Student: The target is Csm2, a type III-A CRISPR-associated protein from Marinitoga: MSIDNVVNRIKNLKTFEDYDTEQMIKDAEIIAETAHKNGAKTNQIRKIHTHITKIYSAVSSRNLEDNIIPQDIKDEILFIKPLIAYNTVRNSNLSDLKRVLDPSIDKIKSIKSFEKFKKFYDSIVAYFKFYEENNKVNYKGGKR

The starting binder is a nanobody: EVQLVESGGGLVQAGGSLRLSCVASGITLRNSLNAWYRQPPGNERDWVATIKDGEAAYADSVKGRFTVSRDNAKNTLYLQMNSLEPEDTATYYCWDFKSKIWGQGTLVTVSS

This is the structural model for those sequences.
């Protein structure tokens, strides 16, 4: 239910830039908690994050003035989908993450929309680390 | 010299089948992530299928109709496309993640 709502919200965006930031942060927590409960591992989440961060660095190192994504950057964004798909085939615990990210990538139309998408994924990673670390700290405390 | 060459595109009626090939030279496809993408007329290129280590994954729009495979002896990536629909009309490209190269593309036109 909650992941379905996140997916539908993203599919209804015209561009990722239009994602309400407060709702995006709430959605990022839902995604991270779901991935953690499904047994996702930090290294799986970080492989995707490393690629996104490399793209962000490439965008930031350029003096882009017109909000238009250069073709080589568009190609790197296109590679996110097969990277997710491959990791999901090997480990179904990332299937809900894929369900969210695939339509998200479709909404990346500009530099601003990519930057918002980067913030979204950063938030997912941050919450995932919180749930992983909280689980270690609270292991004896008996979270379900 | 590194090159990917797609072939097998053409005109087909809805419900028909085509098999696309992508022959690699100068690189070895084995142990790399390989993918098919397609670009419909007037639209952006989008992911279709990927394969690595004998495991394949598909975009939702093509699941059950398309099959990606790789013949390592021939260094060739394949896309078997069945139950074709007019919305499958596109230029199809193969991609190798390690070398980061595209092929030139092969046009598939599906008529109703």
């Amino acid at each position: 239910m909650s992941i379905d709502n996140v997916v539908n919200r993203i599919k209804n965006l015209k561009t990722f830039e239009d994602y309400d930031t407060e709702q995006m942060i709430k959605d990022a927590e839902i995604i991270a908690e779901t991935a953690h409960k499904n047994g996702a591992k930090t290294n799986q989440i970080r492989k995707i994050h490393t690629h996104i961060t490399k793209i962000y660095s490439a965008v930031s190192s350029r003096n882009l003035e017109d909000n238009i994504i250069p073709q080589d950057i568009k190609d790197e964004i296109l590679f996110i989908k097969p990277l997710i798909a491959y990791n999901t085939v090997r480990n179904s615990n990332l299937s809900d993450l894929k369900r969210v990210l695939d339509p998200s990538i479709d909404k990346i139309k500009s530099i601003k929309s990519f930057e918002k998408f980067k913030k979204f994924y950063d938030s997912i990673v941050a919450y995932f680390k919180f749930y992983e670390e909280n689980n270690k700290v609270n292991y004896k405390g008996g979270k379900r | 010299e590194v090159q990917l060459v797609e072939s097998g595109g053409g005109l087909v009626q809805a419900g028909g089948s085509l098999r696309l090939s992508c022959v690699a030279s100068g690189i070895t496809l084995r142990n790399s992530l390989n993918a098919w993408y397609r670009q419909p007329p007037g639209n952006e290129r989008d992911w279709v299928a990927t394969i690595k280590d004998g495991e394949a994954a598909y975009a939702d729009s093509v699941k059950g109709r398309f099959t990606v495979s790789r013949d390592n002896a021939k260094n060739t990536l394949y896309l078997q496309m069945n139950s074709l629909e007019p919305e499958d009309t596109a230029t199809y490209y193969c991609w190798d993640f390690k070398s980061k190269i595209w092929g030139q593309g092969t046009l598939v036109t599906v008529s109703s």

With residues numbered sequentially along each chain, how does it sit?

Tutor: The structures and binding effects here all come from computation, not measurement. The nanobody lies against a helical face of the target. Its framework residues Tyr37, Trp47 and Trp102 cover the target's Asp75, Leu78, Lys81, Pro82 and Ala85, while Asp46 pairs with Lys81. CDR1 and CDR2 reach toward the target's Tyr86 and Arg90, and CDR3 meets Glu76 and Phe79.

Student: The binder's Phe97, in CDR3, has no steady target contact. Describe how the F97Q mutant binds compared with the starting design.

Tutor: It is predicted to bind far more tightly and becomes the parent sequence. Gln97 packs against the target's Phe79, and the binder's Leu33 shifts from Tyr86 to Phe79. The slimmer, flexible glutamine may let both settle around that ring.

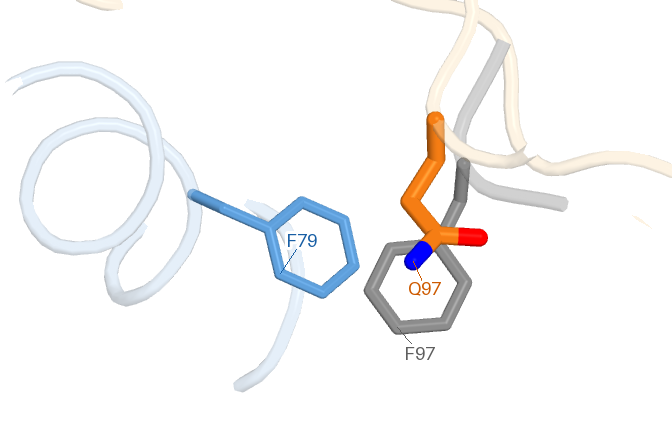
F97Q beside the target's Phe79, with the old side chain gray, the new one orange and target residues blue. Dashes in these pictures mark polar contacts in a single prediction; the discussion ignores those that don't recur across predictions.

Student: Thr50 in CDR2 rests on the target's Pro82. Could you help me understand how T50S affects recognition?

Tutor: Predicted recognition suffers, so Thr50 stays. Serine only grazes Pro82, although the binder's Leu33 now reaches it. Threonine's methyl group probably supplies useful packing against the proline ring.

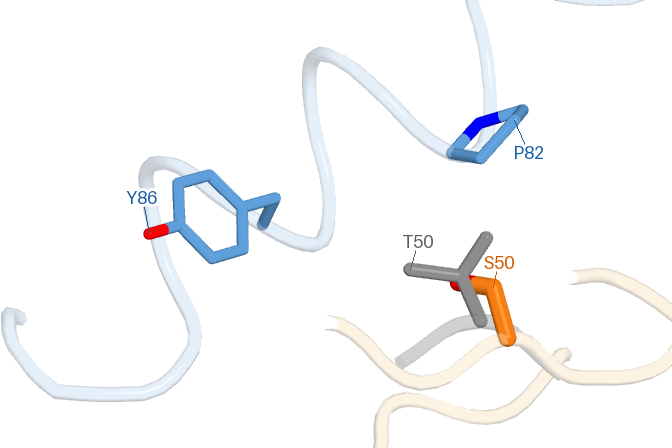
T50S with the target's Pro82 and Tyr86.

Student: Glu55 in CDR2 lies against the target's Arg90 and forms a salt bridge with it. Is E55D likely to reinforce the interaction?

Tutor: No, it is predicted to leave it much as it is, and the parent sequence stands. Asp55 keeps the salt bridge and packs against the target's Val89 instead, so either acid seems to fit.

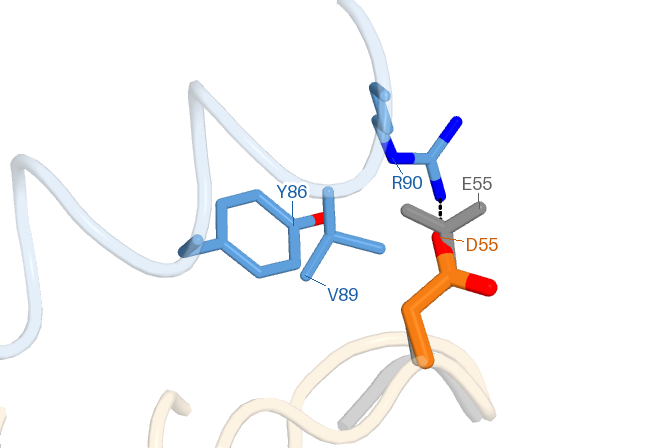
E55D with the target's Tyr86, Val89 and Arg90.

Student: The binder's Thr50 touches Pro82, and its Gln97 touches Phe79. How does a mutant with T50L and Q97W bind?

Tutor: More weakly than the parent sequence, by prediction, so neither is kept. Leu50 adds the target's Tyr86 to its contacts, and Trp97 adds His51. Those gains don't explain the decline. Either larger side chain might fit awkwardly, but their effects can't be separated.

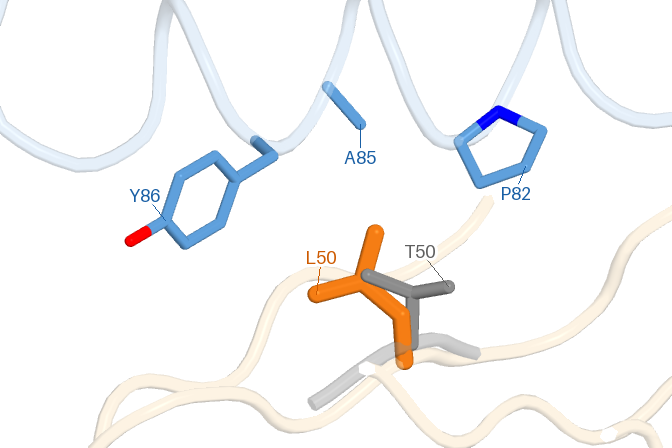
T50L with the target's Pro82, Ala85 and Tyr86.

Student: Leu33 in CDR1 packs against the target's Phe79, and Glu55 pairs with Arg90. What do L33A and E55K together do to recognition?

Tutor: Predicted recognition suffers badly, and both are dropped. The mutant has no reliable placement on the target. Alanine removes hydrophobic bulk, while lysine brings a positive charge toward Arg90; either or both could be responsible.

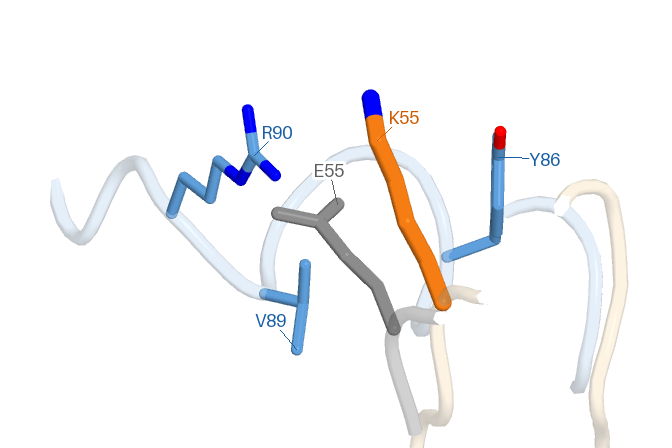
E55K with the target's Tyr86, Val89 and Arg90.

Student: Lys100 in CDR3 forms a salt bridge with the target's Glu76. Is K100E likely to reinforce the interaction?

Tutor: No, it is predicted to undermine it severely, so Lys100 stays. No convincing binding arrangement emerges. Presumably the salt bridge is lost, and the two acids may also repel.

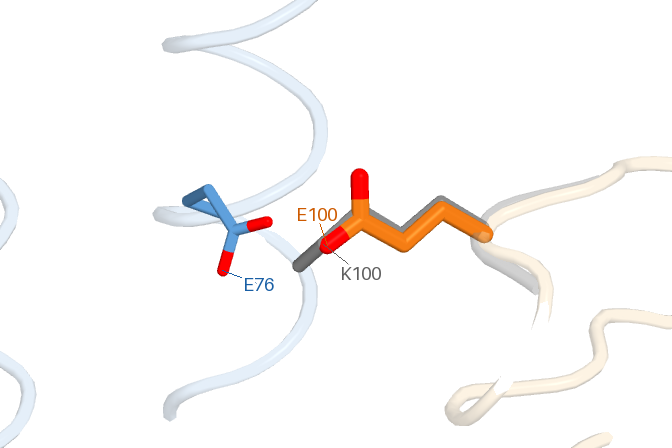
K100E, laid onto the parent sequence's pose, with the target's Glu76.

Student: Take that same lysine, paired with Glu76. Describe how the K100R mutant binds.

Tutor: It is expected to bind about as the parent sequence does, and isn't adopted. Arg100 keeps the salt bridge and also packs against Glu76, though the parent's salt bridge between binder Asp60 and target Lys98 disappears. Either positive side chain seems to serve.

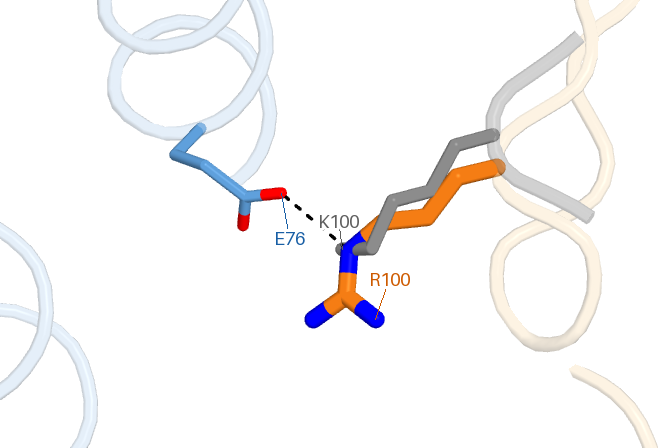
K100R with the target's Glu76.

Student: And how does K100A, again replacing Glu76's partner, affect recognition?

Tutor: Predicted recognition falls sharply, with no dependable pose, so the lysine remains. Alanine cannot repel Glu76, which suggests that losing the long, positive side chain is damaging in itself.

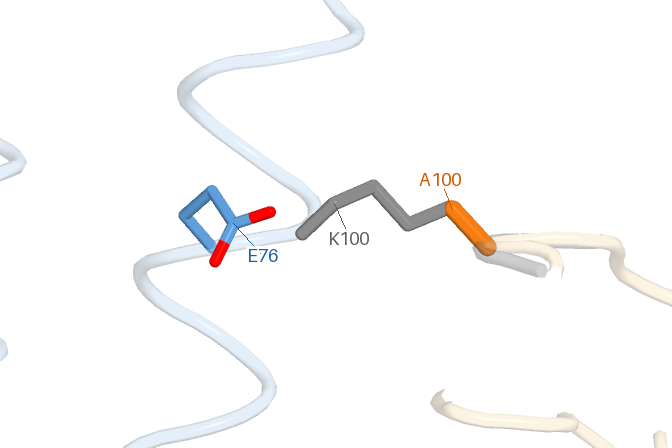
K100A, laid onto the parent sequence's pose, with the target's Glu76.

Student: The binder's Thr50 sits on Pro82, and Glu55 pairs with Arg90. Are T50V and E55I together likely to reinforce the interaction?

Tutor: Yes, the prediction is that they do, and both enter the parent sequence. Val50 still covers Pro82, while Ile55 trades the salt bridge for packing against Tyr86, Val89 and Arg90. The binder's Leu33 regains Tyr86, Lys52 makes a backbone hydrogen bond with that tyrosine, and Lys100 packs against Glu76. The Asp60–Lys98 pairing and Trp102's contact with Leu78 are lost. Nonpolar, branched side chains plausibly suit this largely hydrophobic patch, though neither change can be credited alone.

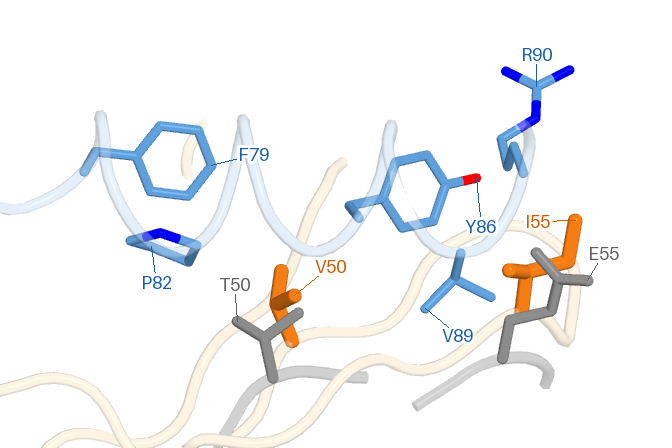
T50V and E55I with the target's Phe79, Pro82, Tyr86, Val89 and Arg90.

Student: Leu33 now touches the target's Phe79 and Tyr86. How does the L33F mutant bind by comparison?

Tutor: It is predicted to bind more tightly and becomes the parent sequence. Phe33 keeps both contacts and also reaches the target's Leu83. Its larger ring probably fills the space among these hydrophobic side chains more fully.

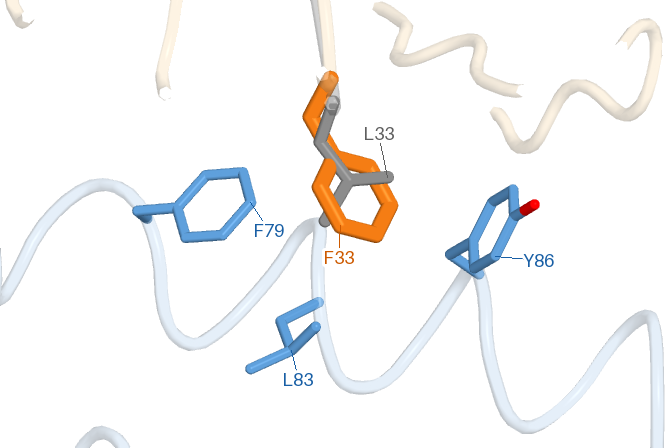
L33F with the target's Phe79, Leu83 and Tyr86.

Student: Lys52 in CDR2 packs against the target's Tyr86 and has that backbone hydrogen bond. I wonder what K52I does to recognition.

Tutor: Modelled recognition suffers, so Lys52 stays. Ile52 still touches Tyr86, but the hydrogen bond goes, as does the packing of Phe33 on Leu83 and of Lys100 on Glu76. The shorter, branched side chain may shift how the binder sits.

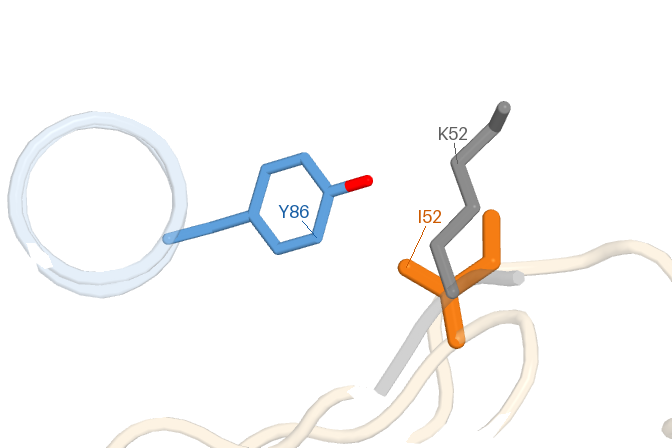
K52I with the target's Tyr86.

Student: The binder's Phe33 contacts Phe79, Leu83 and Tyr86, and Ile55 lies on Tyr86 and Arg90. Are F33R and I55W together likely to reinforce the interaction?

Tutor: No, they are predicted to undermine it greatly, and neither is kept. Where this mutant sits is uncertain. Arginine may bury a charge among hydrophobic residues, or tryptophan may be too bulky; the pair doesn't tell us which.

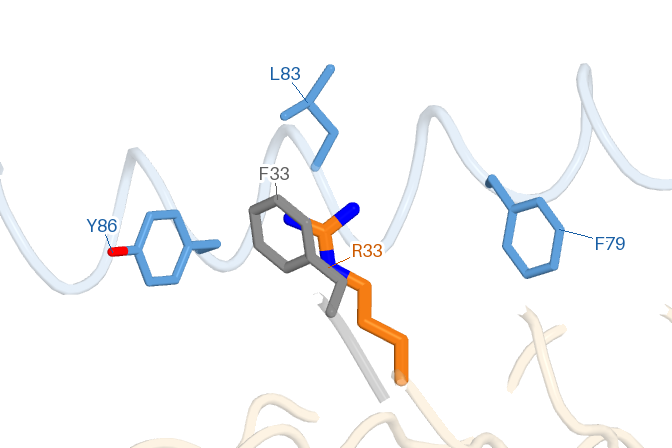
F33R with the target's Phe79, Leu83 and Tyr86.

Student: Starting again from Ile55 against Tyr86 and Arg90, describe how the I55V mutant binds.

Tutor: Its computed binding is about the same, so Ile55 stays. Valine touches the same target residues, suggesting that isoleucine's extra carbon adds little.

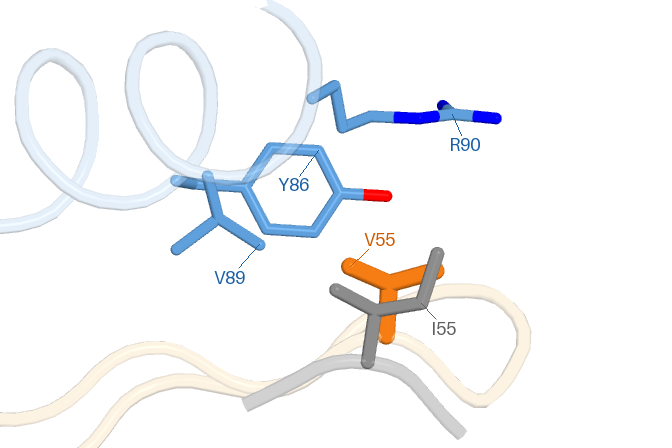
I55V with the target's Tyr86, Val89 and Arg90.

Student: Ala56 in CDR2 only brushes the target's Val89. How does A56M affect recognition?

Tutor: Predicted recognition looks essentially the same, and the change isn't kept. Met56 also just skims Val89, probably because this position lies at the interface's margin. Elsewhere, the binder's Gln97 gains a hydrogen bond to Glu76, without evident benefit.

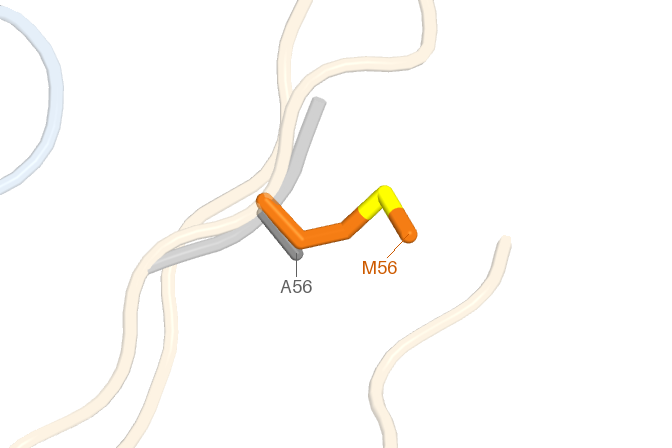
A56M, with no target residue near enough to be drawn.

Student: Ala57 in CDR2 packs against the target's Ala85. Is A57N likely to reinforce the interaction?

Tutor: No, it is expected to leave it about as it is, so Ala57 stays. Asn57 keeps that packing, hydrogen bonds to Ala85's backbone and reaches Val89. The binder's Val50 gains Tyr86, Ile55 gains Val89, and Gln97 hydrogen bonds to Glu76. The contacts don't explain why no advantage follows, though shedding water from a polar amide has a cost.

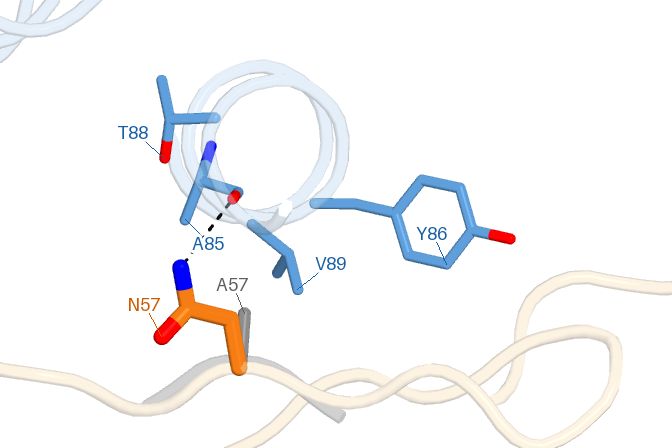
A57N with the target's Ala85, Tyr86, Thr88 and Val89.

Student: Which design comes out best overall?

Tutor: The one carrying L33F, T50V, E55I and F97Q. It is predicted to bind far better than the start, with a confidently modelled interface: EVQLVESGGGLVQAGGSLRLSCVASGITLRNSFNAWYRQPPGNERDWVAVIKDGIAAYADSVKGRFTVSRDNAKNTLYLQMNSLEPEDTATYYCWDQKSKIWGQGTLVTVSS

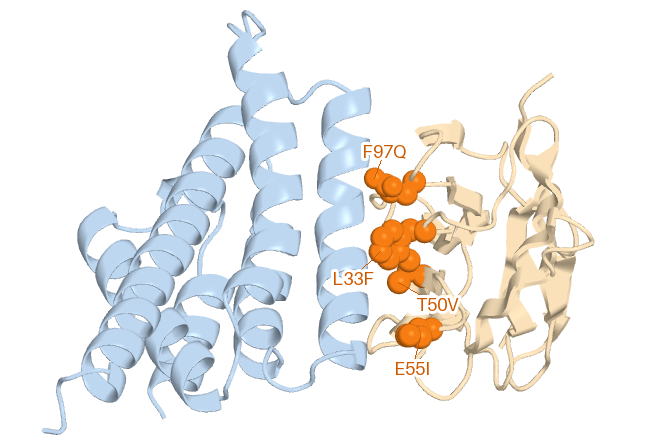
The whole final complex, with the target pale blue, the binder pale orange and side chains that differ from the start as orange spheres.

Student: So what does this target want from a binder?

Tutor: The predictions favor covering its hydrophobic stretch from Phe79 to Tyr86, with a positive charge opposite Glu76. On the binder, that means phenylalanine at 33, glutamine rather than phenylalanine at 97, and lysine or arginine at 100. They also favor a small branched side chain at 50, lysine at 52, and isoleucine or valine at 55, where a salt bridge to Arg90 appears dispensable. Positions 56 and 57 seem tolerant.

The binder's Tyr37, Asp46, Trp47, Trp95 and Trp102 supply much of the remaining interface, and Asp60 pairs with the target's Lys98 in the final model, but none of these is varied here.

The predictions argue against an acid or alanine at 100, serine at 50 and isoleucine at 52. They also disfavor L33A with E55K, F33R with I55W, and T50L with Q97W, though only as pairs. Throughout, they favor a close, chemically matched fit over simply adding contacts.